# A minibinder for ribosomal protein S15a

The target was a putative eukaryotic S15a, a protein of the small (40S) ribosomal subunit.

Target sequence: MTMMSVLANALRCIAGAERRGKRQVLIRPSSKVVVKFLQVMQKHGYIGEFEIVDDHRAGKIVVNLNGRLNKCGAICPRFDCTARDFEKWVKNILPSRQFGFVVLTTSLGIMDHEEARARNTGGKVLGFFY

Starting binder sequence: PSLAERIVSLFKKASRNDRYIILAILMFMVDRFSDEEKEFLRRNLERLVEESGGDEDLKMMIDQVFQ

Co-folded model of the target and the binder:
């Protein structure tokens, strides 16, 4: 299973559980990319706390849901994007500032587009949430 | 012009990489369009990709947006 496939499956499960009104969702396997993505979502308050459970295998993640997540998903294919280019097009297309977040993998780590802008960096787009 | 028409116009002029960016932005807003507007967007964006050489990755992303 590729890292993108693991991420896409994890985010689909989270979005599905939120749509069904569940308070928790179990994600497996645990991977660094999934954990980093969840950290970004938690930072912005779209999910609650999550816990990584060592099951002596690939691991599991228990995610608490708070009803604030409307949608999330991986974006395929991955393409290069700077935070400045992304924000340029957002300003051109979206009249409202509030639209959610794009998550990037950059040389400085996995981060949302606001952090990427602050660090004047870019990378490949992993996914989104709102 | 409508927002859907403006998006088609911007996509027509955009570079290949900027087309990906526009499609990513559409993922945030596609649910705000009517079924008629979604069909207009999908049809015109697919046509523009075909006219530009039929990039399979762009086609796949269009499918992801309007799925």
């Amino acid at each position: 299973m590729t890292m993108m496939s693991v991420l896409a499956n994890a985010l689909r499960c989270i979005a599905g559980a939120e749509r069904r009104g569940k308070r928790q969702v179990l994600i497996r396997p645990s991977s660094k990319v999934v954990v980093k993505f969840l950290q970004v979502m938690q930072k912005h308050g779209y999910i609650g706390e999550f816990e990584i459970v060592d099951d002596h295998r690939a691991g599991k993640i228990v995610v608490n849901l708070n009803g604030r997540l409307n949608k999330c998903g991986a974006i395929c294919p991955r393409f290069d994007c700077t935070a400045r280019d992304f924000e340029k097009w957002v300003k051109n297309i979206l009249p409202s500032r509030q639209f959610g977040f794009v998550v990037l993998t950059t040389s400085l780590g996995i981060m949302d587009h606001e952090e990427a802008r602050a660090r004047n960096t870019g990378g490949k787009v992993l996914g989104f949430f709102y | 012009p409508s927002l859907a028409e403006r998006i088609v116009s911007l996509f027509k002029k955009a570079s290949r990489n900027d087309r990906y960016i526009i499609l990513a932005i559409l993922m945030f807003m596609v649910d705000r369009f009517s079924d008629e507007e979604k069909e207009f967007l999908r049809r015109n964006l697919e046509r523009l990709v075909e006219e530009s050489g039929g990039d399979e990755d762009l086609k796949m992303m269009i499918d992801q947006v309007f799925q």

The target site comprised a helix bearing Phe86, Trp89 and Ile93, loops bearing Ile75, Pro77 and Phe79, and strands bearing Val102, Val125 and Phe128. The 67-residue binder met it mainly through helix 2, flanked by helices 1 and 4. Here, every residue numbered above 67 is the target's.

All structures and binding effects were computed, not measured. Each variant was built on, and compared with, the best design so far, called the baseline.

## Tyrosine 20 to leucine

Tyr20, on binder helix 2, lay against target Pro77 and Phe79. With leucine in place, predicted binding rose. Leu20 kept Phe79 while binder Met61 reached Pro77, so the smaller side chain may have let helix 4 settle closer. This became the baseline.

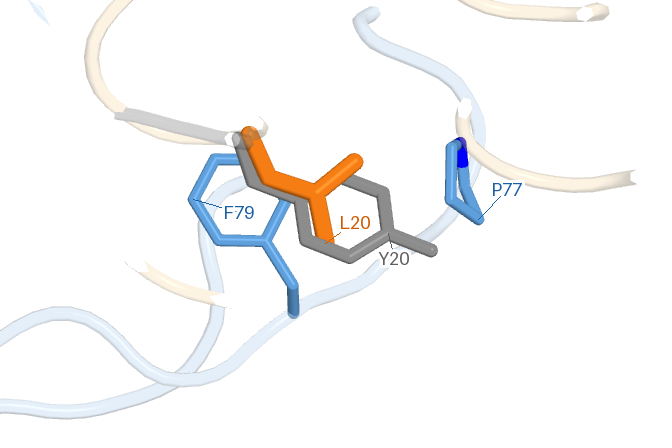
Tyrosine 20 (gray) to leucine (orange), with target Pro77 and Phe79 in blue. Dashes in these pictures mark polar contacts in a single prediction; the description keeps to bonds found in a majority of the models.

## Aspartate 18 to valine

Asp18, on helix 2, touched and hydrogen-bonded to target Trp89. The modelled result of valine was essentially no change in binding. Val18 still touched Trp89 without the hydrogen bond, suggesting that bond was dispensable. The baseline stood.

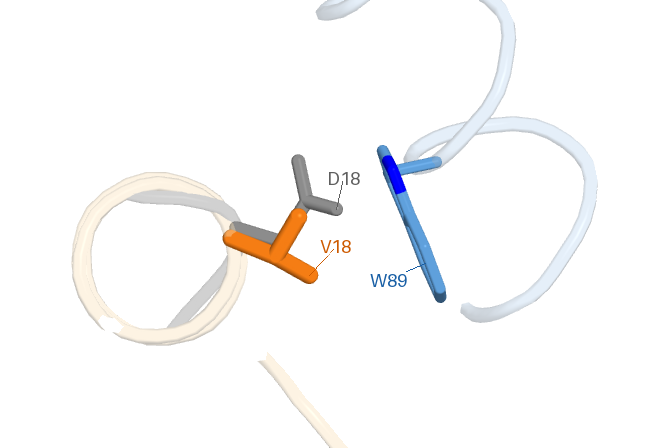
Aspartate 18 to valine, beside target Trp89.

## Alanine 24 to leucine, methionine 29 to isoleucine

On helix 2, Ala24 grazed target Ile75 and Phe79, and Met29 met Ile93 and Leu94. The pair rendered the binder more potent in prediction. Leu24 reached a pocket of Ile75, Phe79, Phe86, Val102 and Val125, while Ile29 kept only Leu94. Filling that hydrophobic pocket probably helped, although neither mutation was tested alone. Both were carried forward.

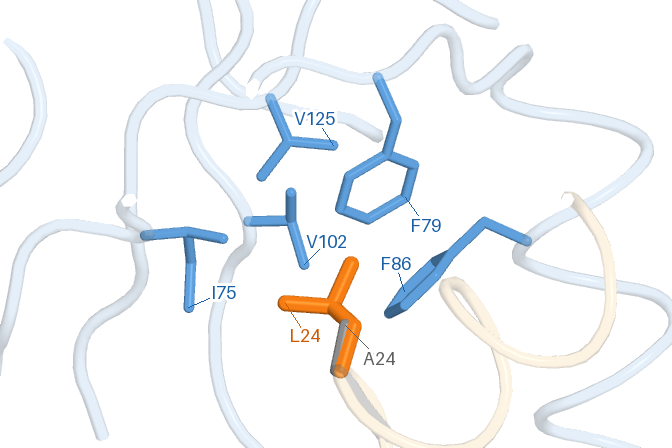
Alanine 24 to leucine, among target Ile75, Phe79, Phe86, Val102 and Val125.

## Leucine 10 to methionine

Leu10, on helix 1, rested on target Trp89 and Asn92. With methionine there, computed binding stayed about level. Met10 added Ile93, but binder Arg6 lost a hydrogen bond to Asn92, perhaps an even trade. The mutation was set aside.

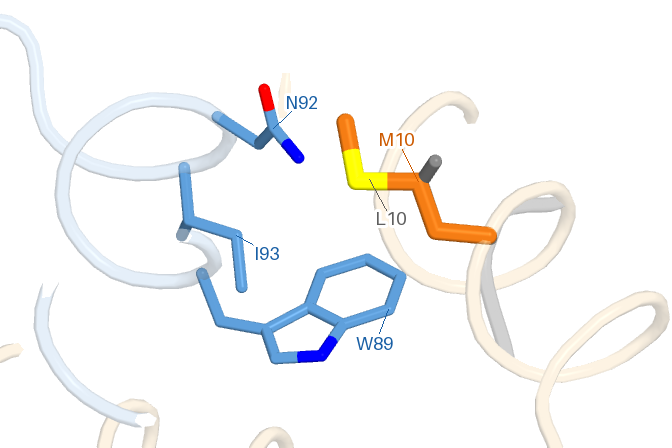
Leucine 10 to methionine, near target Trp89, Asn92 and Ile93.

## Isoleucine 22 to tryptophan

Ile22, on helix 2, contacted target Trp89 and Ile93. Taking on tryptophan brought a predicted loss of binding. Trp22 kept both partners, but binder Arg6 and Ile7 lost Asn92 and Ile93, respectively, as though the bulky ring had displaced helix 1. Ile22 stayed.

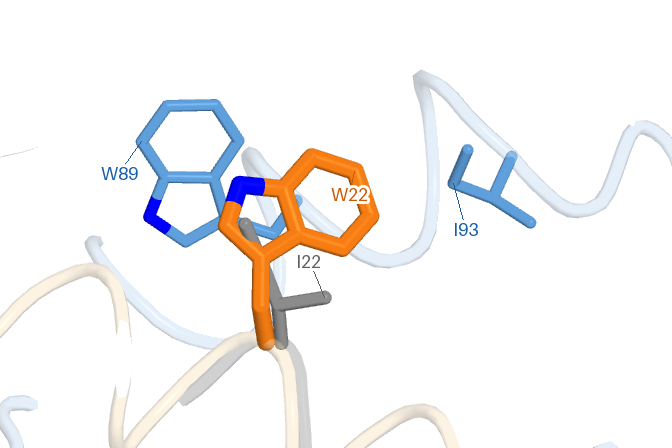
Isoleucine 22 to tryptophan, beside target Trp89 and Ile93.

## Leucine 20 to lysine, isoleucine 29 to methionine

Leu20 touched target Phe79, and Ile29 touched Leu94. These mutations left the binder less potent in the model and were dropped. Lys20 still met Phe79 and Met29 added Ile93, but binder Asp31 lost its salt bridge to Lys71. Placing a charge on nonpolar surface may have contributed.

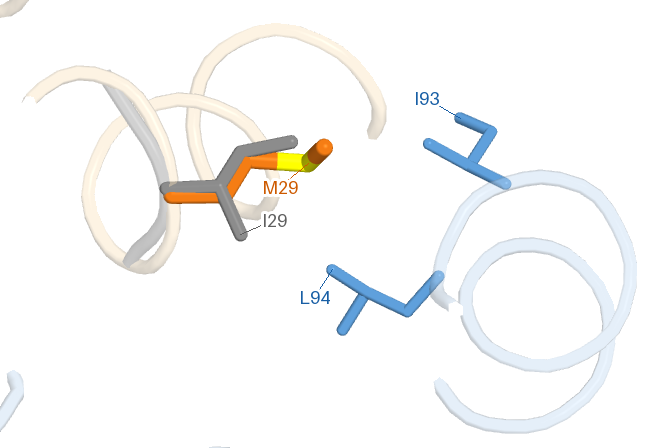
Isoleucine 29 to methionine, near target Ile93 and Leu94.

## Phenylalanine 28 to methionine

Phe28, on helix 2, lay against target Phe99 through Val102, Phe128 and Tyr130. With methionine substituted, predicted binding held roughly steady. Met28 kept all these partners, so a long, flexible hydrophobic chain could apparently replace the ring. The baseline retained Phe28.

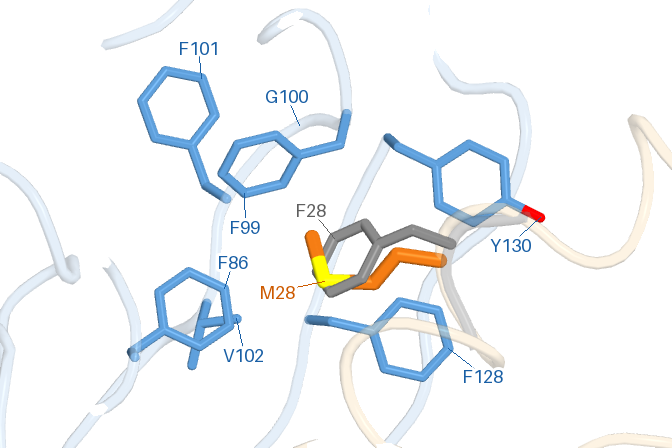
Phenylalanine 28 to methionine, among target Phe99, Phe101, Val102, Phe128 and Tyr130.

## Aspartate 57 to tryptophan, methionine 61 to arginine

On helix 4, Asp57 touched target Pro77, while Met61 covered Ile75, Pro77 and Phe79. The computed result was a loss of binding. Trp57 stayed on Pro77, but Arg61 only brushed Ile75 and Cys76, plausibly because its charge resisted burial. Neither was kept.

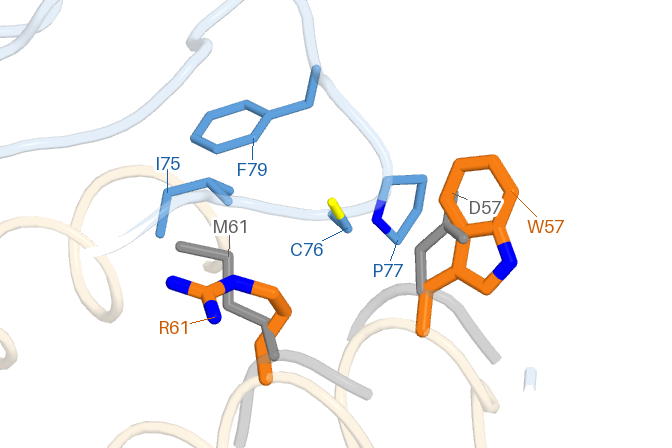
Aspartate 57 to tryptophan and methionine 61 to arginine, near target Ile75, Cys76, Pro77 and Phe79.

## Leucine 24 to asparagine, phenylalanine 28 to aspartate

Leu24 and Phe28 occupied adjoining target pockets around Val102. The pair was predicted to render the binder far less potent, and was discarded. No reliable bound structure emerged, so new contacts were unknown. Stripping water from polar groups to bury them here was probably too costly.

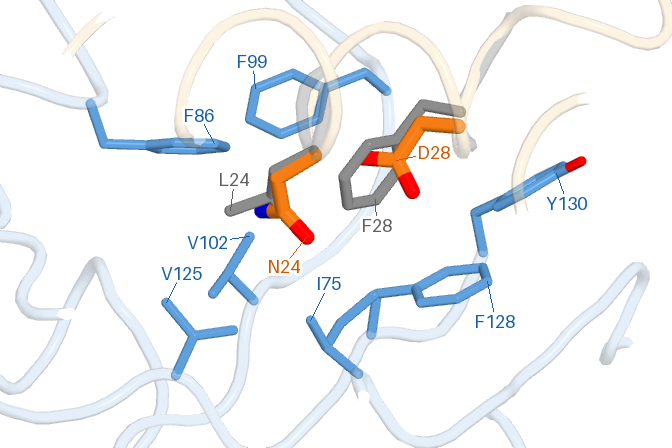
Leucine 24 to asparagine and phenylalanine 28 to aspartate, overlaid on the baseline's pose near target Phe86, Val102 and Phe128.

## Leucine 24 to phenylalanine, phenylalanine 28 to leucine

Leu24 sat by target Phe79 and Phe86, while Phe28 reached across to Tyr130. With the side chains swapped, modelled binding fell sharply. Phe24 added Phe128, but Leu28 held only Phe99 and Phe128. Composition was unchanged, which suggested that each pocket's shape mattered. The baseline stood.

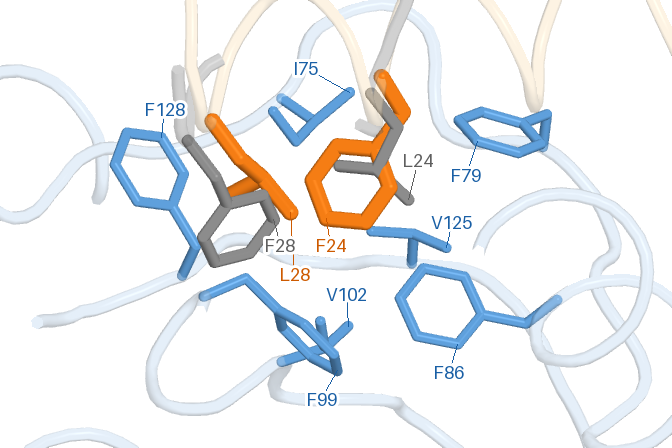
Leucine 24 to phenylalanine and phenylalanine 28 to leucine, among target Phe79, Phe86, Phe99 and Phe128.

## Aspartate 18 to glutamate, leucine 24 to isoleucine

Asp18 hydrogen-bonded to target Trp89, and Leu24 extended to Val102. Adopting both mutations gave a large predicted loss of binding. Glu18 lost the hydrogen bond, and Ile24 fell short of Val102. Since Val18 had shed that bond harmlessly, isoleucine's branching near the backbone was a plausible, unproven cause. Both were dropped.

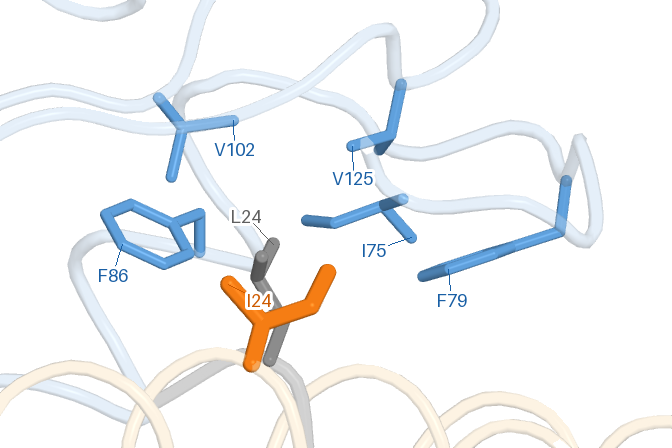
Leucine 24 to isoleucine, among target Ile75, Phe79, Phe86, Val102 and Val125.

## Asparagine 17 to histidine, leucine 20 to isoleucine

Asn17, early in helix 2, hydrogen-bonded to the target's Asp80 backbone, and Leu20 met Phe79. The mutations made the binder less potent by computation. His17 bonded to Asp85 instead, Ile20 kept Phe79, and binder Ile21 left Cys81, suggesting a looser hold on that loop. Neither was adopted.

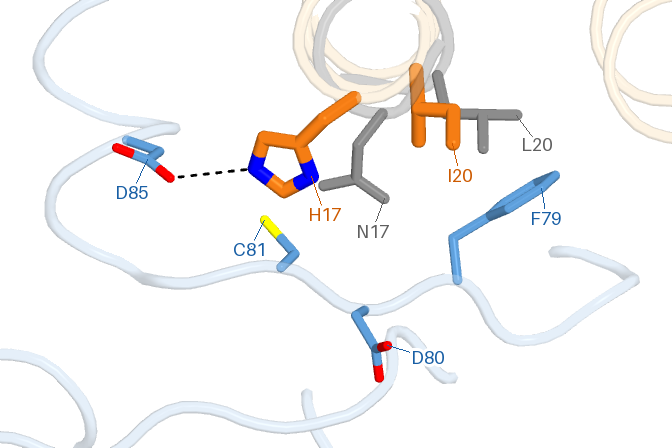
Asparagine 17 to histidine and leucine 20 to isoleucine, near target Phe79, Asp80, Cys81 and Asp85.

## Isoleucine 29 to leucine

Ile29 leaned on target Leu94. With leucine in place, expected binding was about the same. Leu29 made the same contact, so branching seemed unimportant here. Ile29 remained.

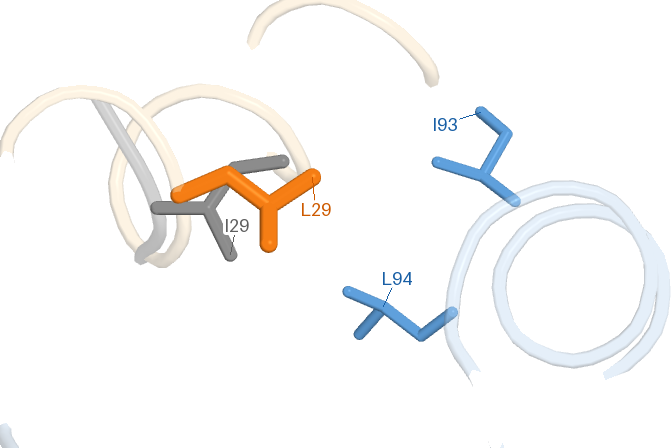
Isoleucine 29 to leucine, beside target Ile93 and Leu94.

## Isoleucine 21 to glutamate, aspartate 57 to tyrosine

Ile21, on helix 2, nestled among target Cys81, Phe86 and Trp89, while Asp57 touched Pro77. The predicted result was a large loss of binding. Tyr57 kept Pro77, but Glu21 sat close to Asp85, and binder Asn17 lost its bond to Asp80. Repulsion between carboxylates probably contributed, despite Glu21 bonding to the Phe86 backbone. The baseline stood.

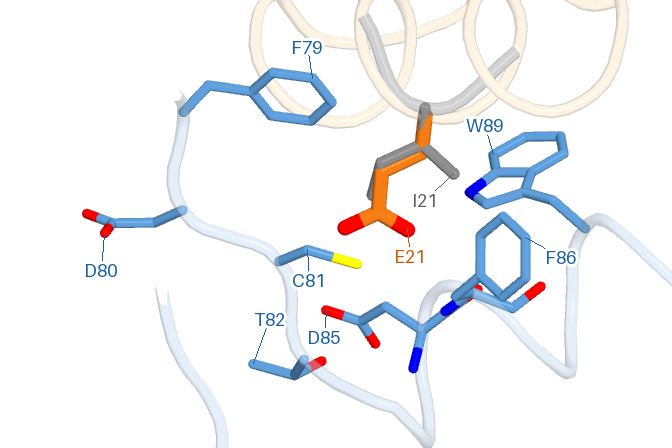
Isoleucine 21 to glutamate, near target Cys81, Asp85, Phe86 and Trp89.

## Leucine 20 to tyrosine, glutamine 64 to lysine

Leu20 touched target Phe79, and Gln64, on helix 4, hydrogen-bonded to the Cys76 backbone. The pair rendered the binder far less potent in the model. Tyr20 kept Phe79 and Lys64 bonded to the Ala74 backbone, but helix 4 lost contacts with Pro77 and Phe79. Tyrosine may again have crowded that helix, though lysine's share was unresolved. Both were discarded.

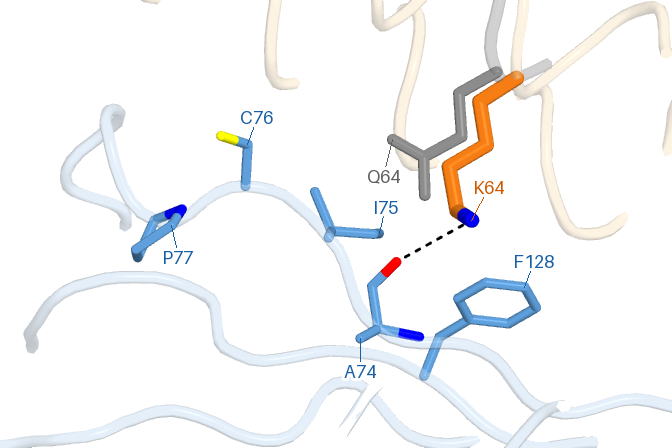
Glutamine 64 to lysine, near target Ala74, Ile75, Cys76 and Pro77.

## Leucine 10 to methionine, isoleucine 25 to valine

Leu10 met target Trp89 and Asn92, while Ile25, midway along helix 2, contacted Phe86, Trp89, Val90, Ile93 and Leu94. With both mutations in place, predicted binding rose. Met10 exchanged Asn92 for Ile93, Val25 kept every partner, and binder Phe28 gained Phe86. Because Met10 alone had been neutral, valine likely made the difference, alone or with methionine, perhaps by easing a tight fit. This became the baseline.

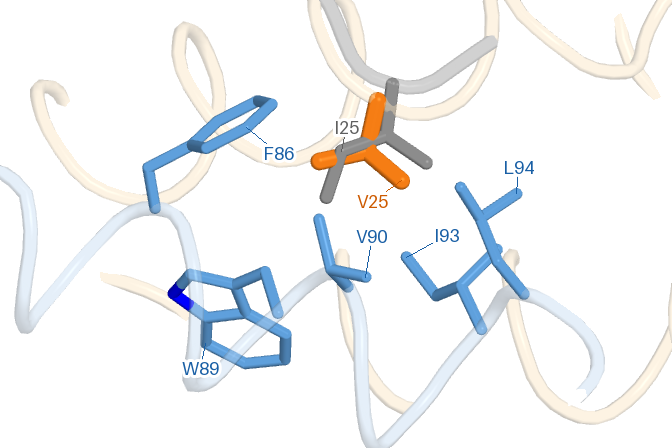
Isoleucine 25 to valine, among target Phe86, Trp89, Val90, Ile93 and Leu94.

## Isoleucine 21 to phenylalanine, methionine 61 to valine

Ile21 now touched target Cys81, Asp85 and Trp89, and Met61 spanned Ile75, Pro77 and Phe79. Taking on both mutations brought a large computed loss of binding. Phe21 added Phe86, but binder Asn17 lost its bond to Asp80, and Val61 only skimmed Cys76 and Pro77. Excess bulk at 21, insufficient reach at 61, or both could explain it. Neither was kept.

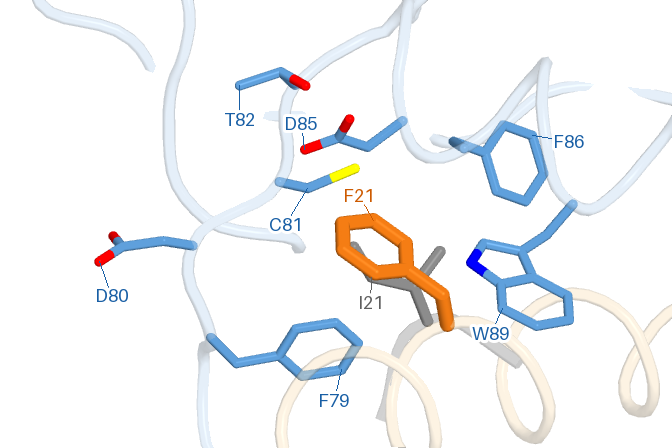
Isoleucine 21 to phenylalanine, near target Asp80, Cys81, Asp85, Phe86 and Trp89.

## Valine 25 to tyrosine, isoleucine 29 to methionine

Val25 faced the target helix and shared Leu94 with Ile29. These mutations were predicted to make the binder far less potent. Met29 added Ile93, while Tyr25 bonded to the Phe86 backbone but lost Leu94, and binder Phe28 left Phe86. The large ring may have wedged the surfaces apart. The baseline stood.

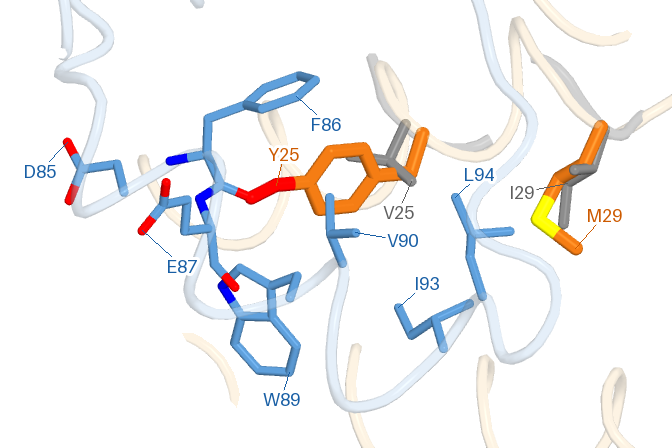
Valine 25 to tyrosine and isoleucine 29 to methionine, near target Phe86, Trp89, Ile93 and Leu94.

## The final design

The best design combined tyrosine 20 to leucine, alanine 24 to leucine, methionine 29 to isoleucine, leucine 10 to methionine and isoleucine 25 to valine. It was predicted to bind far better than the start, with a confidently modelled interface.

Final binder sequence: PSLAERIVSMFKKASRNDRLIILLVLMFIVDRFSDEEKEFLRRNLERLVEESGGDEDLKMMIDQVFQ

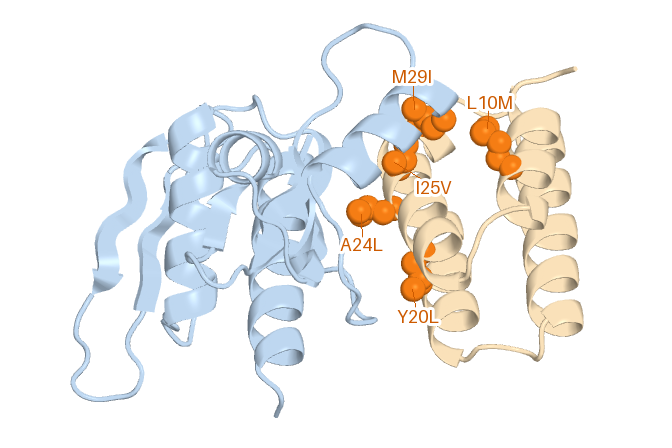
The final complex, with the target pale blue, the binder pale orange and the mutated side chains as orange spheres.

## What this target wanted from a binder

The predictions favored a closely fitted hydrophobic face on binder helix 2: leucine at 20 and 24, isoleucine at 21, small valine at 25, phenylalanine or methionine at 28, and isoleucine or leucine at 29. Around it, they favored long, nonpolar Met61 over target Ile75, Pro77 and Phe79, with Asn17 and Gln64 hydrogen-bonding to the target backbone. Binder positions 10 and 18 tolerated some change.

They disfavored polar or charged groups in the hydrophobic pockets, glutamate at 21 beside target Asp85, and large rings at binder positions 20, 21, 22 and 25. Most of these cautions came from paired mutations, so the role of each position remained an inference.